User: What surface does this minibinder cover on its target, the conjugal transfer protein TrbM from Campylobacterales?

Target: MKKVLLSTLIFGVVSANAIELELLSGDTRLACEAMLCLASPVQPAECSAALTRYFSINAKKWSQVVAKRKSFLDLCPVVASSDPEMYKYKNEILANLDGECSVTSLNNRIENKVIRVDKVCTNDGDGSGIQCRDVNVYGFRVNPELTNSCKLLSTSSYTDYNLKYTCDTKFYEKNEWQRGYELKEVSQDVYSALPLSQKEQGEKLAQISRYEYTQLPQNQRKQVGNQYYRVDIGYYQKSMISKNCWVNEK

Starting binder: MTLEEILKEYKEEFKELEEAVEEAGKEEGAIANAFQAMLFISASAPDELKPDLLKEMLEFNKKYIK

Folding the sequences together gives this model.
């Protein structure tokens, strides 16, 4: 009897095709709205319900997510057309998006990496001397790589995705990133001419000998590990960090 | 030409598409044609106008798609 072998082959194929989308009230309207909203990289708040519904469609395998999305989009009556461009938009592009593609979502993709290793030294409180260790310094930026969703959406005649990355590719240290600006040392004359919102004074450490250090008042000197410094006044201009790196050009 | 003037022209074009749906008796094929035309027209619009055009298309969807 060879039926067991045939049943095994049929079982494998059937299980791959058995998953169906669970429908919710209002899904026909939301399917049409998702098609409208996904055509633009800049979306009004009215898109939230449709996009939330669309991207909440889930399954164990990516191929099952794609199949469920096709079924969802088929609820929209406009897909009854034999238009090849609408077929491509629905089945080849929208069904295969691995996430939202918007200027906001691209600008919220923050990446980081180790940009250097610093030696951090502290004095031991029990008199054992100076203890030093290596500390990773992380840099941050808006990710300059386009997502697969954005690449797919750029291939449709129903969309006008022309996404450009407009920032430099520099990584910014955590404190600069969090406060939103870098400091550039400037002359005192340039500093004096700047508006208060665009400038900052701070400590500027100049390495000196131990002998020179002992000659300074305590409020003008600083020791870091085995290094001795004079504390000078630094004059700085703020240079704003752009976090709106992705734009859609018309 | 100003963005406001351009937006007015787009809204007039959408209104004509909606009137064509009403003249066809809200027939499903007419609704589909208007929907596809609005989507194609919006794709070529300046980005500054796309949120307003999307709002117009969402209102169309609420009116004609149940």
């Amino acid at each position: 009897m060879k039926k067991v072998l045939l049943s095994t082959l049929i079982f494998g194929v059937v299980s791959a095709n058995a998953i169906e989308l669970e429908l919710l009230s209002g899904d026909t309207r939301l399917a049409c709205e998702a098609m409208l909203c996904l055509a633009s990289p800049v979306q009004p708040a009215e898109c939230s319900a449709a996009l939330t519904r669309y991207f909440s469609i889930n399954a164990k395998k990516w191929s099952q997510v794609v199949a469920k999305r096709k079924s969802f989009l088929d609820l929209c009556p406009v897909v009854a057309s034999s238009d090849p461009e609408m077929y491509k938009y629905k089945n080849e592009i929208l069904a295969n998006l691995d996430g939202e593609c918007s200027v906001t979502s691209l600008n919220n993709r923050i990446e980081n990496k180790v940009i250097r290793v610093d030696k951090v030294c502290t004095n031991d409180g029990d008199g054992s001397g100076i203890q030093c260790r290596d500390v990773n310094v992380y840099g941050f930026r808006v990710n300059p790589e386009l997502t697969n969703s954005c690449k797919l959406l750029s291939t449709s005649s129903y969309t006008d995705y022309n996404l450009k990355y407009t920032c430099d590719t520099k990584f910014y240290e955590k404190n600069e990133w969090q406060r939103g600006y870098e400091l550039k040392e400037v002359s005192q004359d340039v500093y004096s001419a700047l508006p208060l919102s665009q400038k900052e004074q701070g400590e500027k450490l100049a390495q000196i000998s131990r002998y020179e250090y002992t000659q300074l008042p305590q409020n003008q000197r600083k020791q870091v590990g085995n290094q001795y410094y004079r504390v000078d006044i630094g004059y700085y201009q703020k240079s704003m960090i752009s976090k709106n790196c992705w734009v859609n050009e018309k | 030409m100003t963005l406001e003037e351009i937006l007015k022209e787009y809204k007039e074009e959408f209104k004509e598409l909606e009137e064509a749906v009403e003249e066809a008796g809200k027939e499903e094929g007419a609704i589909a044609n208007a929907f596809q035309a609005m989507l194609f027209i919006s794709a070529s619009a300046p980005d500054e106008l796309k949120p307003d055009l999307l709002k117009e298309m969402l209102e169309f969807n609420k009116k004609y798609i149940k």

Reply: It covers a largely hydrophobic patch of helices and the loops beside them, mainly using its own second and third helices. All structures and outcomes here come from computation, so the verdicts reflect predicted interface quality rather than measured binding.

User: The first trial is D47I, in the binder's third helix. What happens?

Reply: The predicted effect is neutral, so the starting sequence remains the working design. Binder Asp47 hydrogen-bonds to target Asn248. Isoleucine gives up that bond and rests against target Asn248 and Lys250, apparently an even trade.

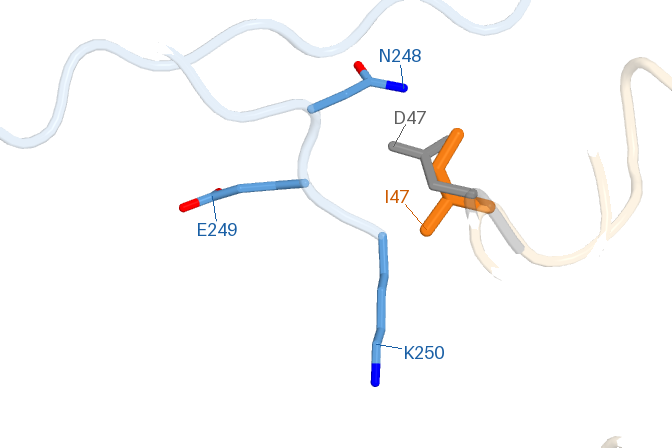
D47I beside target Asn248 and Lys250, with the old side chain gray, the new one orange and target residues blue. Only one of the repeated predictions is pictured each time, with dashes for its possible hydrogen bonds; the text follows the consensus of the predictions, so the two can differ.

User: What about L54R, in the same helix?

Reply: It is strongly favored by the calculation and joins the working design. Binder Leu54 lies against target Leu36, Cys37 and Pro44. Arginine still touches target Leu36, adds Ala39, hydrogen-bonds to the Leu36 backbone and forms a salt bridge with target Asp160. Its long stem probably preserves hydrophobic contact while its charged tip finds polar partners. The binder also shifts, bringing its Ala32 against target Pro77 and its Leu39 against target Val78.

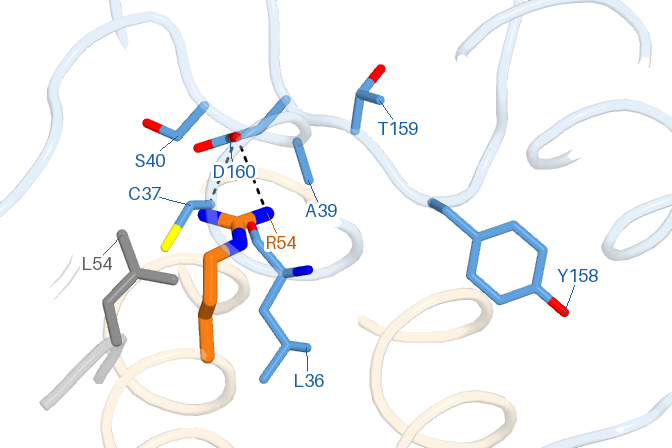
L54R with target Leu36, Cys37, Ala39 and Asp160.

User: How does A32V fare, in the second helix?

Reply: The predicted effect is positive, and the change is carried forward with Arg54. Both alanine and valine touch target Pro77, and the larger valine may fit the ring more snugly. Elsewhere, binder Leu39 gains contact with target Met35 while binder Ile65 loses target Cys32, so the benefit may be partly indirect.

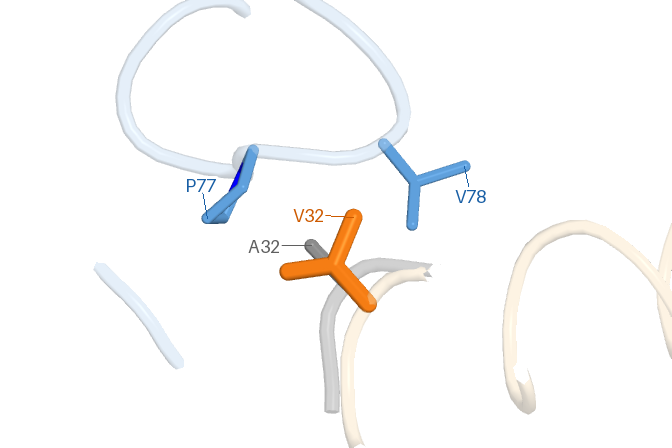
A32V beside target Pro77 and Val78.

User: And K66R, at the binder's C-terminus?

Reply: The calculation is indifferent, and lysine stays. The backbone of binder Lys66 hydrogen-bonds to that of target Arg29. Arginine only grazes target Gly26, Thr28 and Arg29, while binder Arg54 gains a bond to the target Tyr158 backbone, perhaps compensating.

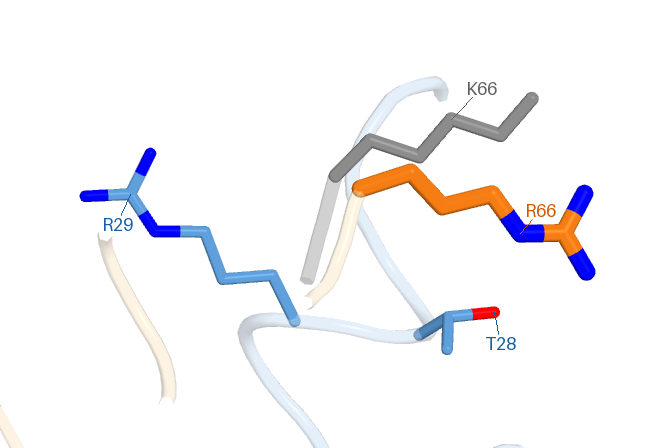
K66R near target Thr28 and Arg29.

User: What does F35R do in the second helix?

Reply: It is strongly disfavored by the calculation. Binder Phe35 nestles among target Cys32, Met35, Leu36 and Val78. With arginine, the binder cannot be placed reliably, so its contacts are unknown. The likely problem is replacing an aromatic ring with a charge in a nonpolar pocket.

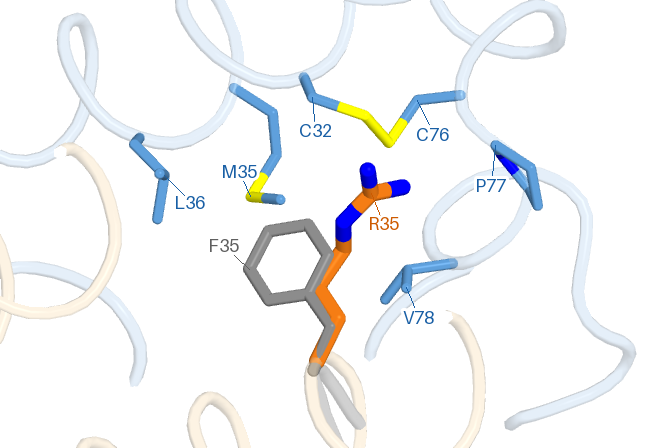
F35R laid onto the earlier design's pose, among target Cys32, Met35, Leu36 and Val78.

User: And M57E, in the third helix?

Reply: The predicted effect is strongly negative. Binder Met57 leans on target Leu36, and the glutamate variant yields no trustworthy arrangement of the complex. A carboxylate is costly to remove from water, and a leucine side chain offers nothing in return, which may explain the result.

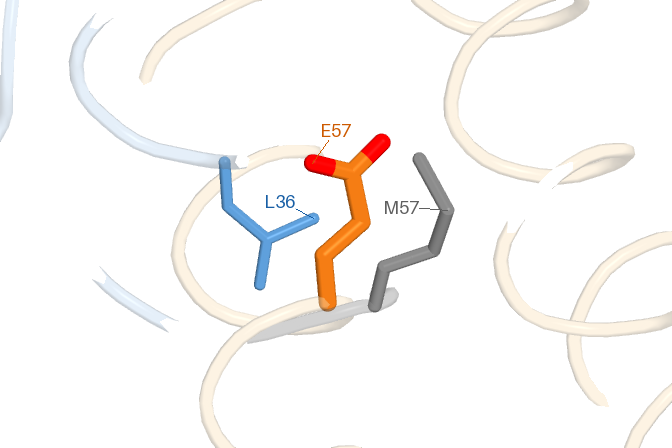
M57E beside target Leu36.

User: What comes of D47K?

Reply: It makes no appreciable difference to the prediction, and aspartate stays. In the working design, binder Asp47 now touches target Asp160. Lysine keeps that contact and hydrogen-bonds to the target Tyr161 backbone. The contacts do not explain why this seemingly suitable charge reversal brings no gain.

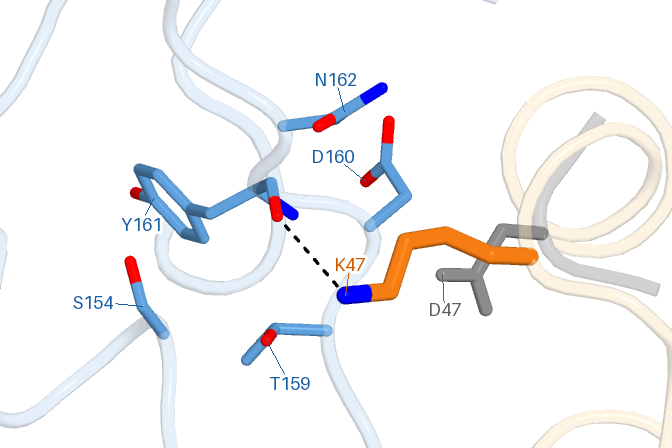
D47K with target Thr159, Asp160 and Tyr161.

User: How about P51K, one helical turn along?

Reply: The calculation strongly disfavors it. Binder Pro51 sits against target Asp160, whereas lysine only brushes that residue and target Val42, forming no salt bridge. Proline's compact, rigid ring may provide a fit or local helix shape that the flexible lysine cannot.

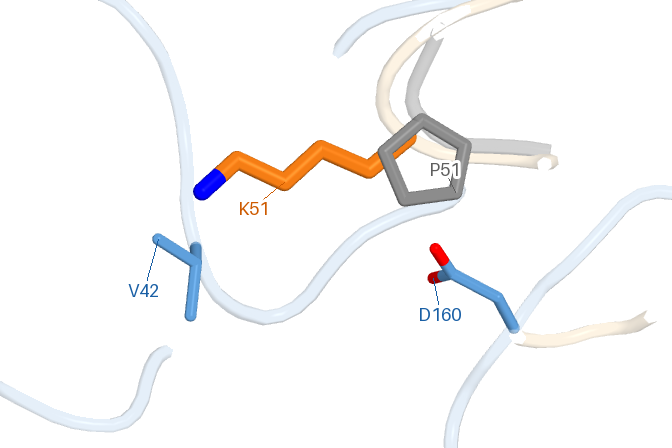
P51K near target Val42 and Asp160.

User: What happens with D47N?

Reply: The predicted effect is neutral, and the change is not kept. Binder Asp47 contacts target Asp160, while asparagine just skims target Thr159 and Asp160. With hydrophobic, positive and uncharged polar replacements all comparable to aspartate, this position seems to contribute little.

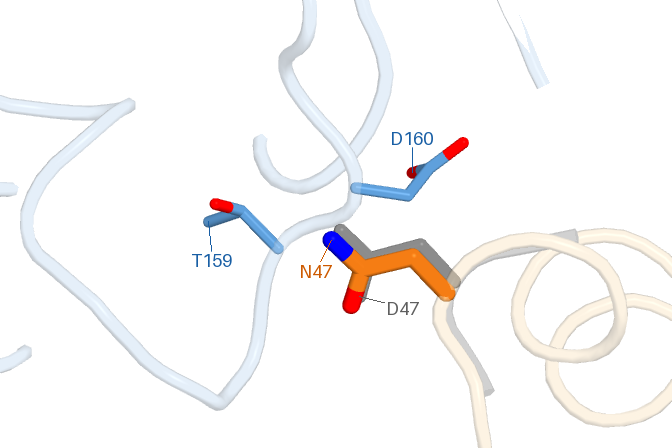
D47N near target Thr159 and Asp160.

User: And L39A, in the second helix?

Reply: Its predicted effect is large and negative. Binder Leu39 presses against target Met35 and Val78, but alanine scarcely reaches target Val78 and Tyr158. Shortening the side chain probably leaves a gap in the hydrophobic center of the interface.

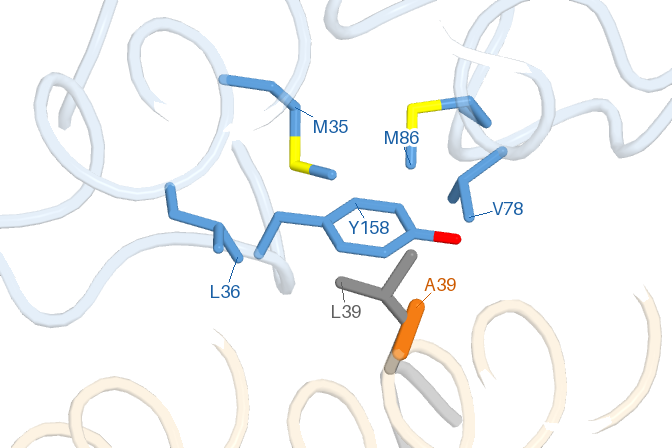
L39A among target Met35, Val78 and Tyr158.

User: What does L3K do, in the first helix?

Reply: The prediction is essentially unchanged, so leucine stays. Neither residue at binder position 3 makes lasting contact with the target, which probably explains the tolerance.

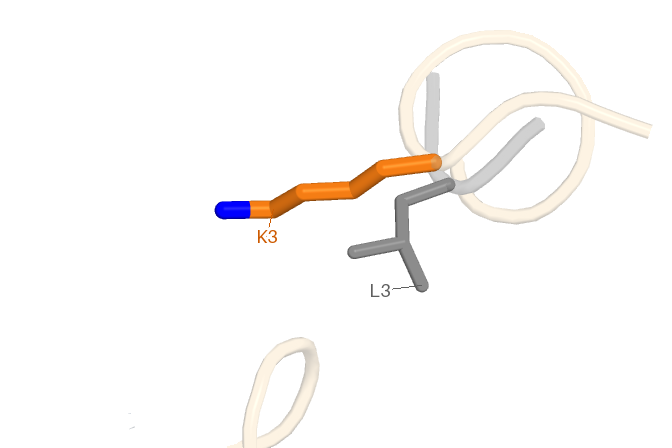
L3K, with no target residue close enough to be drawn.

User: How does Q36F turn out, in the second helix?

Reply: It is disfavored by the calculation. Binder Gln36 lies against target Val78, and phenylalanine keeps that contact while adding target Ser81 and Asp83. These new neighbors are polar, so the ring may screen them from water without supplying hydrogen bonds.

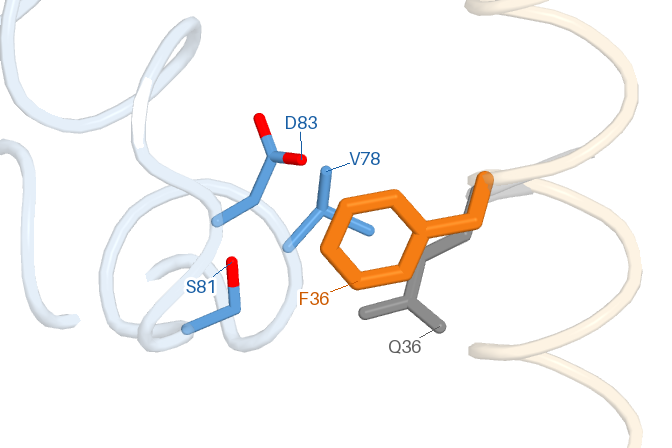
Q36F with target Val78, Ser81 and Asp83.

User: And Q36R, at the same position?

Reply: This trial comes out level with the working design, which keeps glutamine. Arginine has only glancing contact with target Val78 and Ser81, so glutamine's closer fit against Val78 seems dispensable. Together, the two trials suggest that this binder position suits a flexible polar side chain better than an aromatic one.

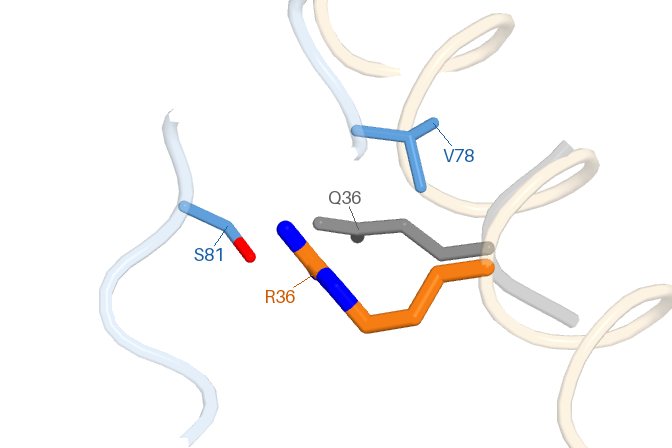
Q36R near target Val78 and Ser81.

User: What about A43K, further along that helix?

Reply: The calculation shows no preference, and alanine stays. Binder Ala43 touches target Ser157 and Tyr158. Lysine keeps both and forms a salt bridge with target Glu85, while binder Asp47 pairs with target Lys250. These charge pairs may only just repay the cost of shedding water and immobilizing long side chains.

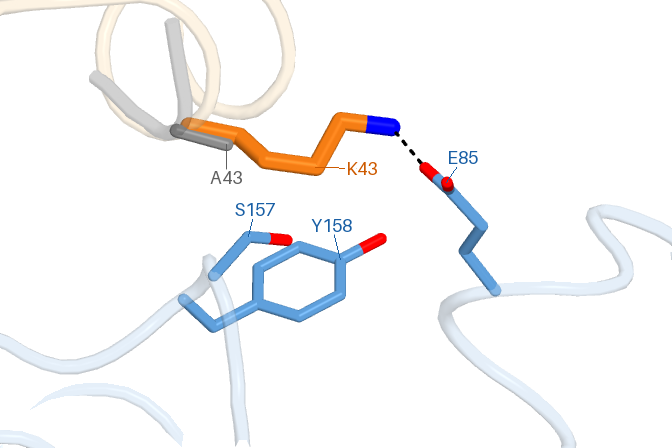
A43K with target Glu85, Ser157 and Tyr158.

User: And A43P?

Reply: The predicted effect is strongly negative. Proline touches target Ser157 and Tyr158 just as alanine does, so the contacts do not explain it. Since the larger lysine is tolerated, the backbone is the likelier cause: proline lacks an amide hydrogen and may distort this part of the helix.

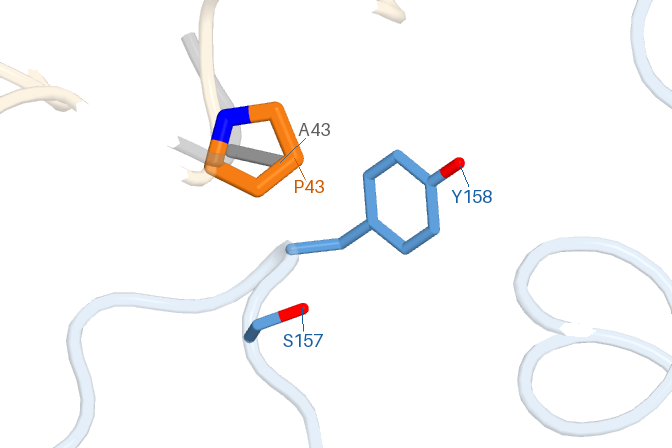
A43P beside target Ser157 and Tyr158.

User: What does N61L do, in the third helix?

Reply: It is neither favored nor disfavored, and asparagine stays. Binder Asn61 lightly touches target Arg29 and Cys32, while leucine settles against target Cys32 and Glu33. The backbone bond between binder Lys66 and target Arg29 disappears, possibly offsetting the closer fit.

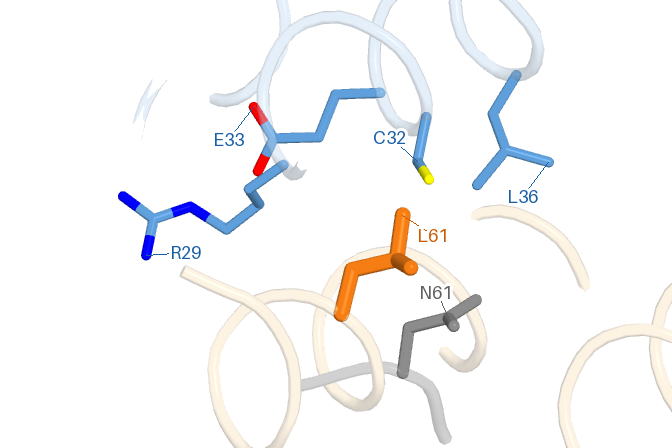
N61L among target Arg29, Cys32 and Glu33.

User: Which design is best overall?

Reply: It is the working design carrying L54R and A32V. The calculation strongly favors it over the start, and its interface is predicted with confidence.

Final binder: MTLEEILKEYKEEFKELEEAVEEAGKEEGAIVNAFQAMLFISASAPDELKPDLRKEMLEFNKKYIK

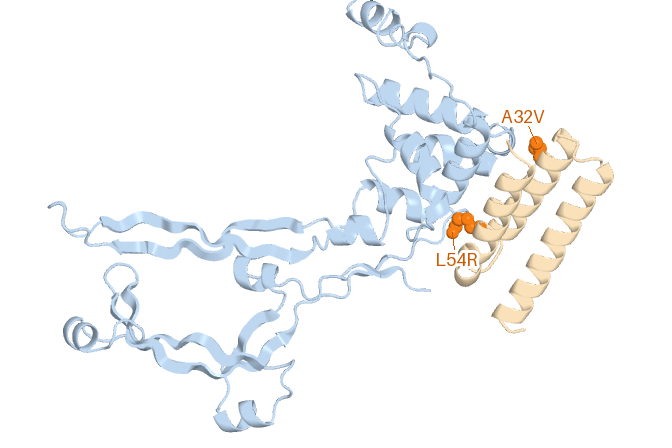
The whole final complex, with the target pale blue, the binder pale orange and the changed side chains, Val32 and Arg54, as orange spheres.

User: So what does this target want from a binder?

Reply: The predictions favor a hydrophobic center of substantial side chains, with binder Phe35, Leu39 and Met57 covering the patch formed by target Cys32, Met35, Leu36 and Val78. Beside it, they prefer valine to alanine at binder position 32, against target Pro77. They also favor arginine at binder position 54, which links the backbones of target Leu36 and Ala39 to target Asp160, with binder Pro51 retained nearby.

The changes to avoid, by these predictions, are charges at binder positions 35 and 57, a small residue at 39, an aromatic ring at 36, proline at 43 and lysine at 51. Binder positions 3, 47, 61 and 66 tolerate the replacements tried, and extra contacts at the rim do not by themselves improve predicted binding.